The target is a contact-dependent growth inhibition immunity protein from Burkholderiales, or possibly one domain of it. Proteins of this class protect a bacterium against a matching toxin.

Target sequence: MLDFWGGSVMGVHRILRCLFSACLNQDFDLIFGTADDAIRAFFDHGSRDEVLAAIEEIRAIVNMNLQESEAQKLILEDLGSCYYYPADWPSAALWLNHVVGLLGG

The site is mostly helical. Its nonpolar residues include Cys18, Leu19, Ala22, Leu30, Ile31, Phe32, Ala41 and Phe42, with His45 and Glu50 nearby, and a polar loop contributes Asn25, Gln26 and Asp27. The binder is a nanobody of 118 residues.

Starting design: QVQLVQSGGGLVQAGGSLRLSCAASVRISSLFLIGWYRQAPGKQRELVADILGRGKINYADSGKGRFTISRDNAKNTVYLQMNRLKPEDTAVYYCHALDLSSGEPGAWGQGTQVTVSS

A model of the two together, with the target as the first chain:
């Protein structure tokens, strides 16, 4: 169910927003090295409940079948990733499925 | 937002010791990670040591065996004990913390100068 944000990304994808905004922040390469290493750090040291919730939230996004421009806005603006996946990945869906793999899903 | 206030640092002779302190505005045991970085003149900022939320400690090679990171949960403070200091350890040292619970970006302390004279 949506909260007072009326469908805000904050209320629907809360764990993923925390993961992307915090672990893929503007300093992620300094702190972790690579985006994959930031995700691995979350897998290795986050709570099991948070990791499972992140996987579920990613899969929900992939299942929305967003247009690529919509997916870029969601990931890079609403969820706050400073990692620019389009430089390395042909689509959001491919990158997001890669992230699920890093989280053990 | 997490606030980090650093103390310690200063000028010390080679072979000496210093302890840096970083007090956090939240419970440090609830942070995803907290640690120390340094930046020498003309160099990139680099990891010195950190503690992940489950207690795992990582040390960069440059200070391994000489530097010890620790935390005091009652004081919400993380420490960096630096022994057998070398002129190469001269840098601004920064505390850094990451709190996943709020979705906020990581926080940096204000920096403290450590100068090791020969």
């Amino acid at each position: 169910m949506l909260d007072f944000w009326g469908g805000s990304v904050m209320g629907v994808h809360r764990i993923l927003r925390c993961l992307f905004s915090a672990c893929l922040n503007q300093d992620f390469d300094l702190i972790f090295g690579t985006a994959d290493d930031a995700i691995r750090a979350f897998f290795d040291h986050g709570s099991r409940d948070e990791v499972l919730a992140a996987i579920e939230e990613i899969r929900a996004i992939v299942n929305m079948n967003l247009q690529e421009s919509e997916a870029q806005k969601l990931i890079l603006e609403d969820l706050g990733s400073c990692y620019y996946y389009p430089a390395d990945w042909p689509s959001a869906a491919l990158w997001l499925n890669h992230v699920v793999g890093l989280l053990g899903g | 937002q997490v606030q980090l206030v650093q103390s310690g640092g200063g000028l010390v002779q080679a072979g000496g010791s210093l302890r840096l302190s970083c007090a956090a505005s939240v419970r440090i045991s609830s942070l995803f990670l907290i640690g120390w970085y340094r930046q020498a003149p003309g160099k990139q900022r680099e990891l010195v040591a950190d503690i992940l939320g489950r207690g795992k400690i990582n040390y960069a090679d440059s200070g391994k065996g000489r530097f010890t990171i620790s935390r005091d949960n009652a004081k919400n403070t993380v420490y960096l004990q630096m022994n057998r200091l070398k002129p190469e350890d001269t840098a601004v040292y920064y505390c850094h913390a990451l709190d996943l619970s709020s979705g906020e970006p990581g926080a940096w302390g204000q920096g403290t100068q450590v100068t090791v004279s020969s």

Residues are numbered sequentially along each chain, without an antibody numbering scheme. Both chains have a Phe32, so watch which is meant. Nothing here is measured: the structures are predicted, and each effect comes from comparing computed assessments of the interface. Every candidate is built on, and compared with, the best design so far, which we call the template.

We begin with G106N in the binder's CDR3, where Gly106 only grazes target Asn25. The change is predicted to strengthen binding. Asn106 rests against Asn25 and forms a hydrogen bond with target Asp27. Elsewhere, binder Pro105 meets target Ala22, while binder Tyr37 loses target Ile31. An amide can both donate and accept hydrogen bonds, which probably suits this polar loop. The candidate becomes the template.

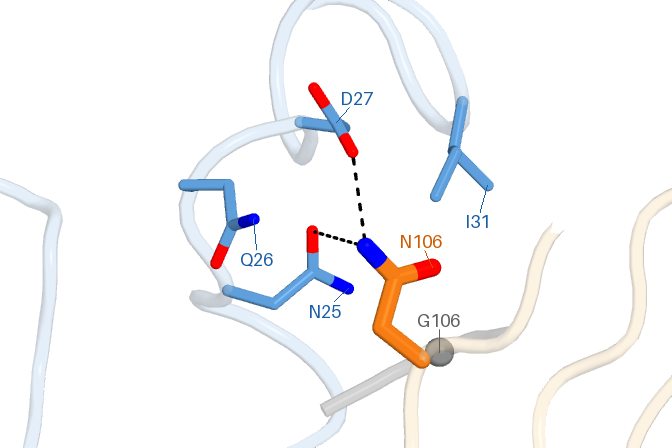
G106N beside target Asn25, Gln26, Asp27 and Ile31, with the old side chain in gray, the new one in orange and target residues in blue. Dashes in these pictures mark polar contacts in a single prediction; a bond that most other predictions lack is treated as absent in the text.

F32Y adds a hydroxyl to the binder's Phe32 in CDR1, which lies against target Phe32, Ala41, Phe42 and His45. Predicted binding is greatly reduced, and the complex can no longer be modelled reliably. A plausible reading is that this largely nonpolar niche has neither room nor a partner for the hydroxyl.

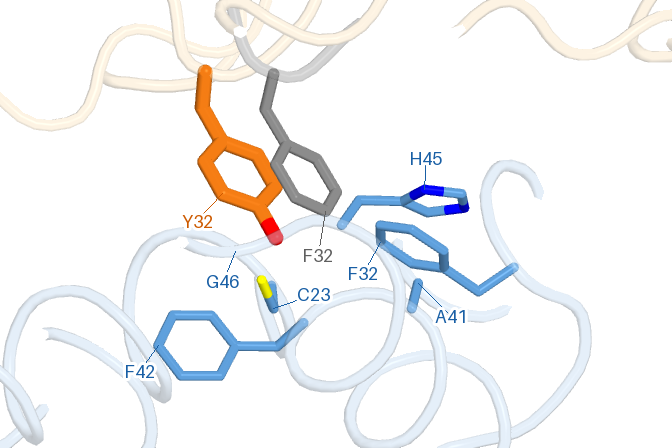
F32Y with target Cys23, Phe32, Ala41, Phe42, His45 and Gly46.

In CDR2, K56R replaces a lysine that makes only glancing contact with target His45. This change is predicted to be neutral. Arginine brushes His45 just as lightly, as one might expect when two long, positive side chains are exchanged at the rim of an interface. The template keeps its lysine.

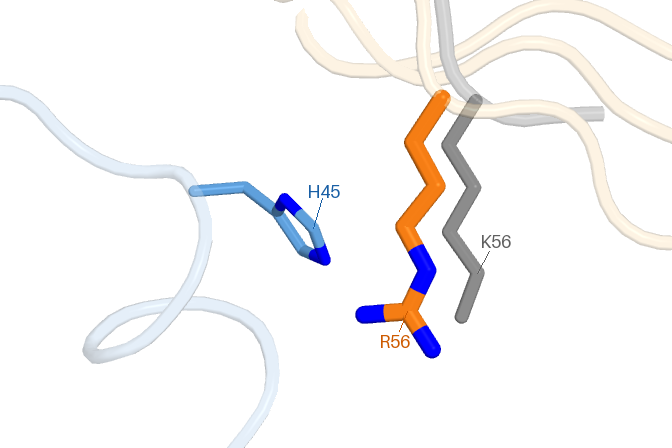
K56R next to target His45.

L100G/P105L alters two CDR3 residues: Leu100, which contacts target Phe42, and Pro105, which contacts target Ala22. The candidate comes out far behind in the prediction, with no dependable binding arrangement. Glycine removes a hydrophobic side chain, and losing the proline may loosen the loop, but the two effects cannot be separated here.

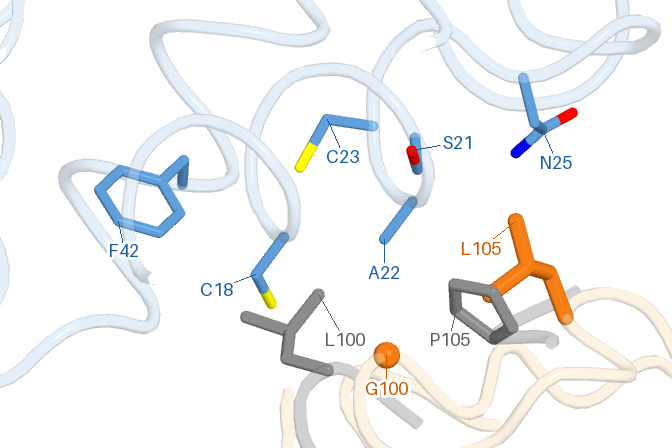
L100G/P105L with target Cys18, Ser21, Ala22, Cys23, Asn25 and Phe42.

The binder's Leu98, also in CDR3, sits against target Ala22 and Phe32, and L98E puts a carboxylate there. The change is predicted to be strongly deleterious, leaving the nanobody's placement uncertain. Burying a charge against nonpolar side chains means giving up water with little in return, which is the likely cost.

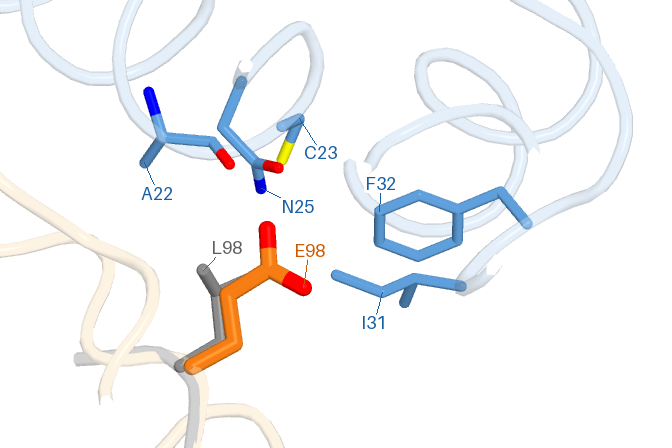
L98E laid onto the template's pose, near target Ala22, Cys23, Asn25, Ile31 and Phe32.

L100F swaps the leucine touching target Phe42 for an aromatic ring. Predicted binding is essentially unchanged. Phe100 keeps Phe42 and also reaches target Ala22 and Cys23. However, binder Phe32 loses target Phe32 and Ala41, and binder Leu98 loses Ala22, so gains and losses may cancel. The template stays as it is.

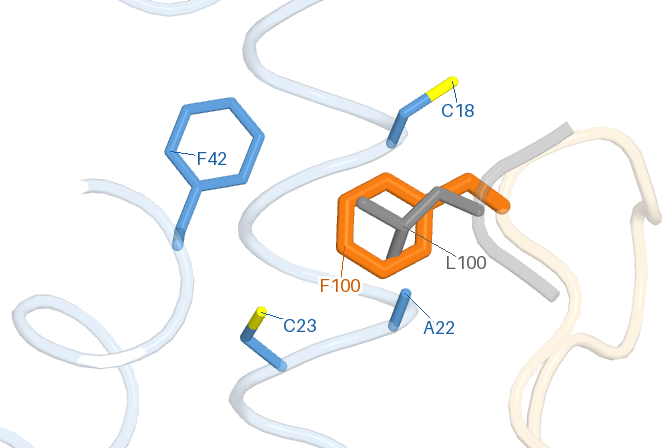
L100F with target Cys18, Ala22, Cys23 and Phe42.

L100I replaces the same leucine, still in contact with target Phe42, with its isomer. This is predicted to weaken binding. Ile100 touches target Ala22 instead of Phe42. Binder Arg54 gains a hydrogen bond to the backbone of target His45, and binder Lys56 a salt bridge with target Asp44. At the polar loop, though, binder Asn106 no longer nestles against Asn25, and binder Trp108 loses its hydrogen bond to Asp27. Branching close to the backbone may fit poorly here and shift the whole binder.

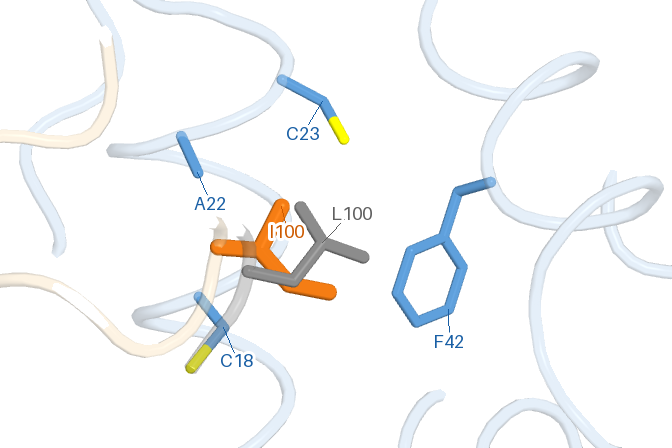
L100I with target Cys18, Ala22, Cys23 and Phe42.

K56H/P105L changes the binder's Lys56, at the fringe of target His45, together with Pro105 on target Ala22. Predicted binding is sharply reduced, and no trustworthy complex emerges. Both candidates containing P105L fare badly, which casts suspicion on losing the proline, although that change is never made alone.

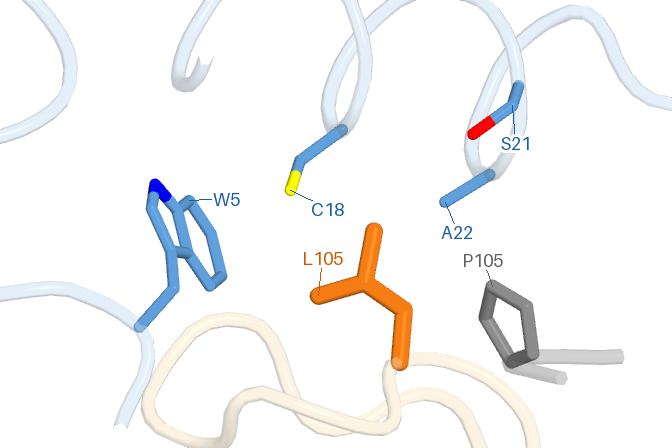
The P105L change with target Trp5, Cys18, Ser21 and Ala22.

L98R brings a positive charge to the place where binder Leu98 meets target Ala22 and Phe32. It is predicted to weaken binding severely, and the model finds no convincing way to dock the nanobody. Since glutamate and arginine give the same result, the position probably needs a nonpolar side chain.

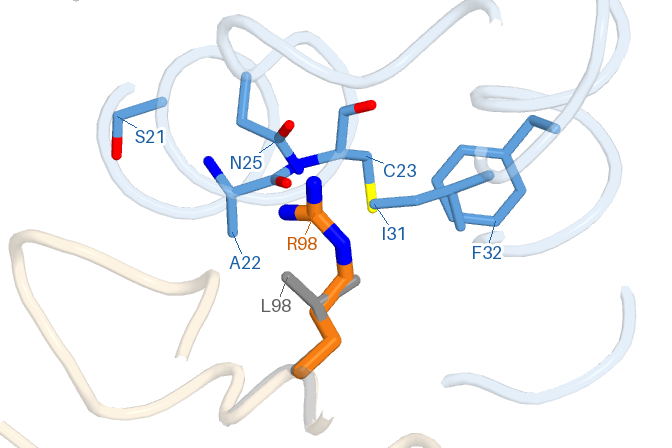
L98R laid onto the template's pose, near target Ser21, Ala22, Cys23, Asn25, Ile31 and Phe32.

S101L changes a CDR3 serine that has no consistent contact with the target. The candidate comes out ahead in the prediction and becomes the template. Leu101 makes no lasting contact either, and the two Phe32 residues lose touch with each other. The contacts do not explain the gain, though an effect on loop shape is conceivable.

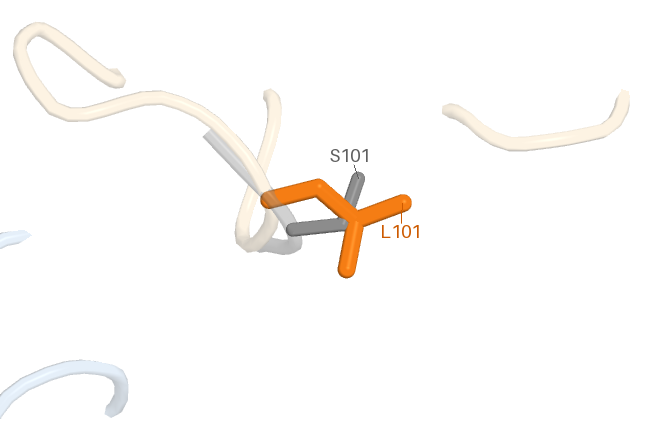
S101L, with no target residue close enough to be drawn.

Now consider N106I. In the template, binder Asn106 lies against target Asn25 and hydrogen-bonds to both Asn25 and Asp27. The change is predicted to be highly deleterious, with no reliable pose. Isoleucine is of similar size, but its side chain cannot make those bonds and would probably shield the target's polar groups from water.

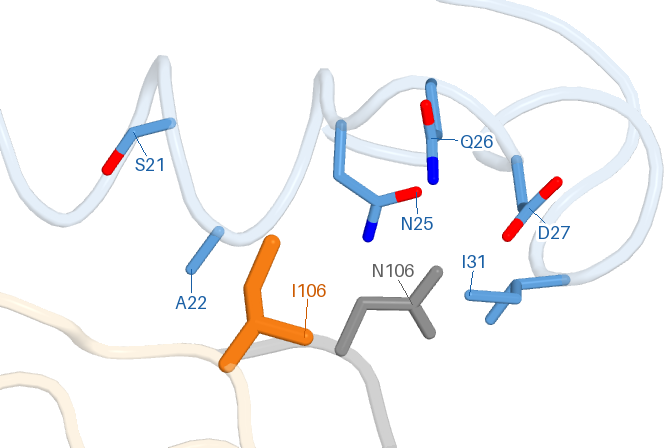
N106I with target Ser21, Ala22, Asn25, Gln26, Asp27 and Ile31.

R54N/L100W replaces CDR2's Arg54, which leans on target His45, and Leu100, which touches target Phe42. Predicted binding is reduced. Asn54 hydrogen-bonds to the backbone of target Asp44, and Trp100 contacts target Cys18, Leu19 and Phe42. Binder Lys56 forms a salt bridge with Asp44, and the two Phe32 residues meet again. Yet binder Asn106 loses its packing with target Asn25, and both it and Trp108 lose their hydrogen bonds to target Asp27. As with L100I, the gains seem not to repay a looser hold on the polar loop, though neither change can be blamed individually.

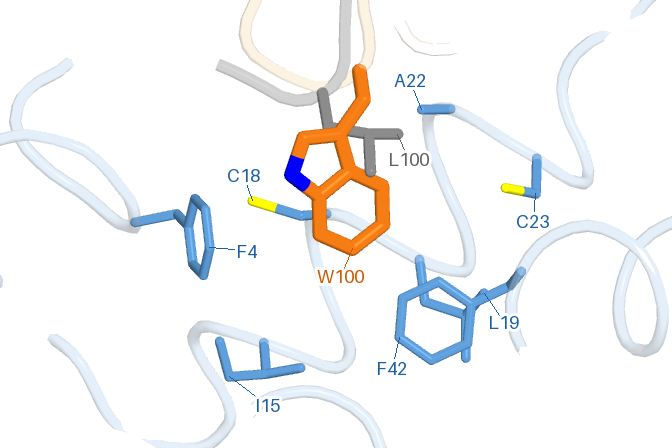
The L100W change with target Phe4, Ile15, Cys18, Leu19, Ala22, Cys23 and Phe42.

F32L removes the aromatic ring of binder Phe32, which at this stage contacts target Ala41, Phe42 and His45. The candidate falls far behind in the prediction and cannot be placed with confidence. Leucine is hydrophobic too, so that property alone seems insufficient. Taken with F32Y, this suggests a niche that closely matches a plain phenyl ring.

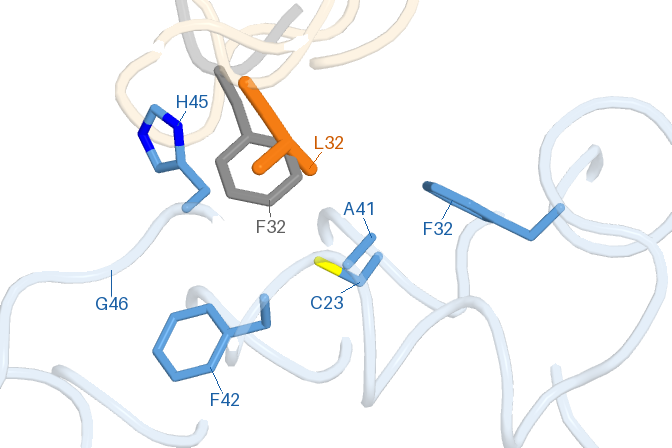
F32L with target Cys23, Phe32, Ala41, Phe42, His45 and Gly46.

L52I/G103D changes CDR2's Leu52, which rests on target His45, and CDR3's Gly103, which has no regular target partner. The pair is predicted to be beneficial and is carried into the template. Ile52 keeps the His45 contact, and Asp103 stays clear of the target. Binder Phe32 loses target Ala41, and binder Arg54 loses His45. These contacts offer no explanation, and we cannot tell which change is responsible.

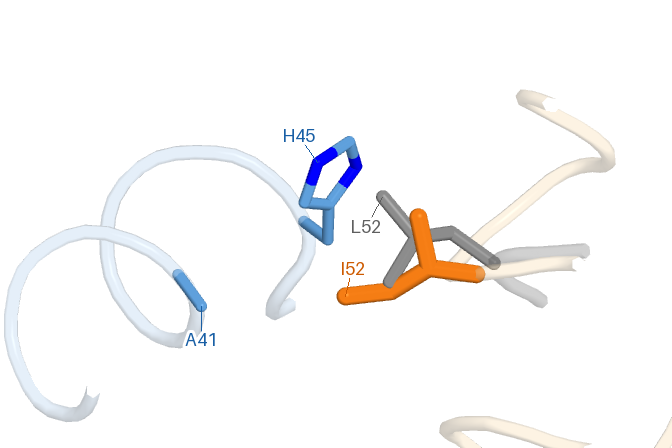
The L52I change with target Ala41 and His45.

In G53E/N106S, the binder's Gly53 merely skims target His45, whereas Asn106 lies against target Asn25 and now hydrogen-bonds to Asn25, Gln26 and Asp27. The pair is predicted to weaken binding greatly. Glu53 hardly touches His45, and Ser106 only grazes Asn25 and Asp27, although binder Arg54 gains a hydrogen bond to the backbone of target Gly46. Serine is probably too short to take over the amide's bonds, but replacing the glycine may also contribute.

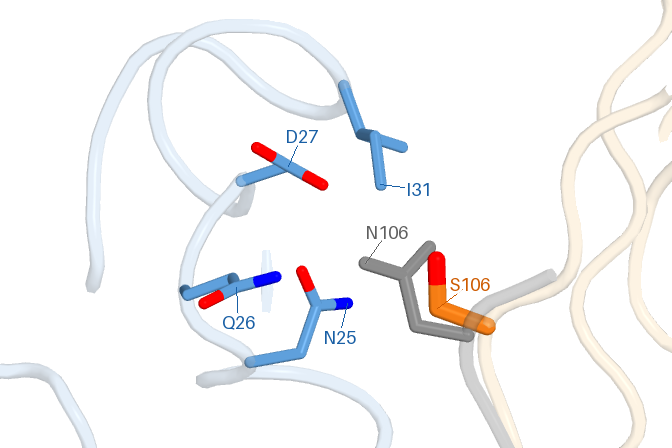
The N106S change with target Asn25, Gln26, Asp27 and Ile31.

L100F/S102G replaces binder Leu100, on target Phe42, along with Ser102, which has no persistent target contact. Predicted binding is improved, and this candidate becomes the template. Phe100 contacts target Cys18, Leu19, Phe42 and Glu50, with no losses elsewhere, while Gly102 remains off the interface. L100F alone was neutral in an earlier template, where the ring lay toward Ala22 and Cys23. The glycine, or the changes adopted since, may let it settle differently, so the credit cannot go to phenylalanine alone.

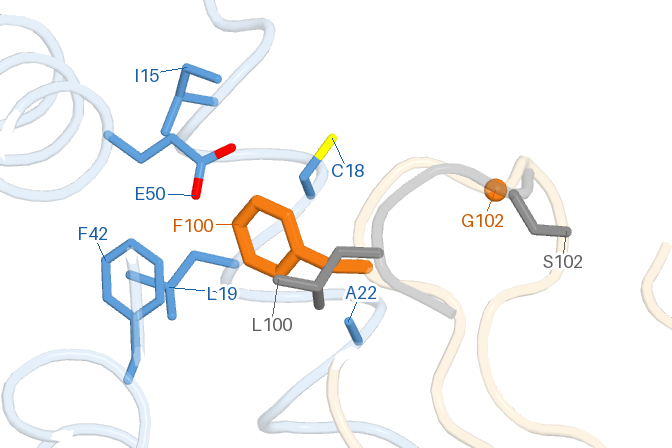
L100F/S102G with target Ile15, Cys18, Leu19, Ala22, Phe42 and Glu50.

The best design overall thus carries L52I/L100F/S101L/S102G/G103D/G106N. It comes out far ahead of the starting design in the prediction, and its interface is modelled with confidence.

Final design: QVQLVQSGGGLVQAGGSLRLSCAASVRISSLFLIGWYRQAPGKQRELVADIIGRGKINYADSGKGRFTISRDNAKNTVYLQMNRLKPEDTAVYYCHALDFLGDEPNAWGQGTQVTVSS

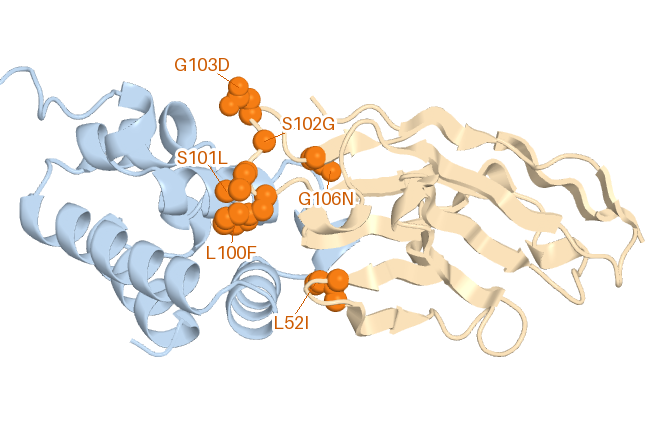
The final complex, with the target in pale blue, the binder in pale orange and the side chains that differ from the start as orange spheres.

For this target, the predictions favor close nonpolar packing combined with hydrogen bonds to the polar loop. They prefer phenylalanine at binder position 32, against target Phe42 and His45, and leucine at 98, against target Phe32. Position 100 does best with a hydrophobic side chain that reaches target Phe42: leucine serves, and phenylalanine suits the final loop. At 106 they favor asparagine, whose bonds to target Asn25, Gln26 and Asp27 are backed by binder Trp108 on Asp27.

Around this core, binder Leu33, Tyr37, Arg45 and His96 cover the target's Leu30, Ile31 and Phe32, though their importance is untested. Binder Ile52 and Lys56 flank target His45, and Pro105, against target Ser21 and Ala22, looks worth keeping. Binder positions 101 to 103 may repay exploration despite lacking steady contacts. The predictions disfavor a charge at 98, tyrosine or leucine at 32, isoleucine at 100, and changes that give up the hydrogen bonds to the target's polar loop, even when new contacts appear elsewhere.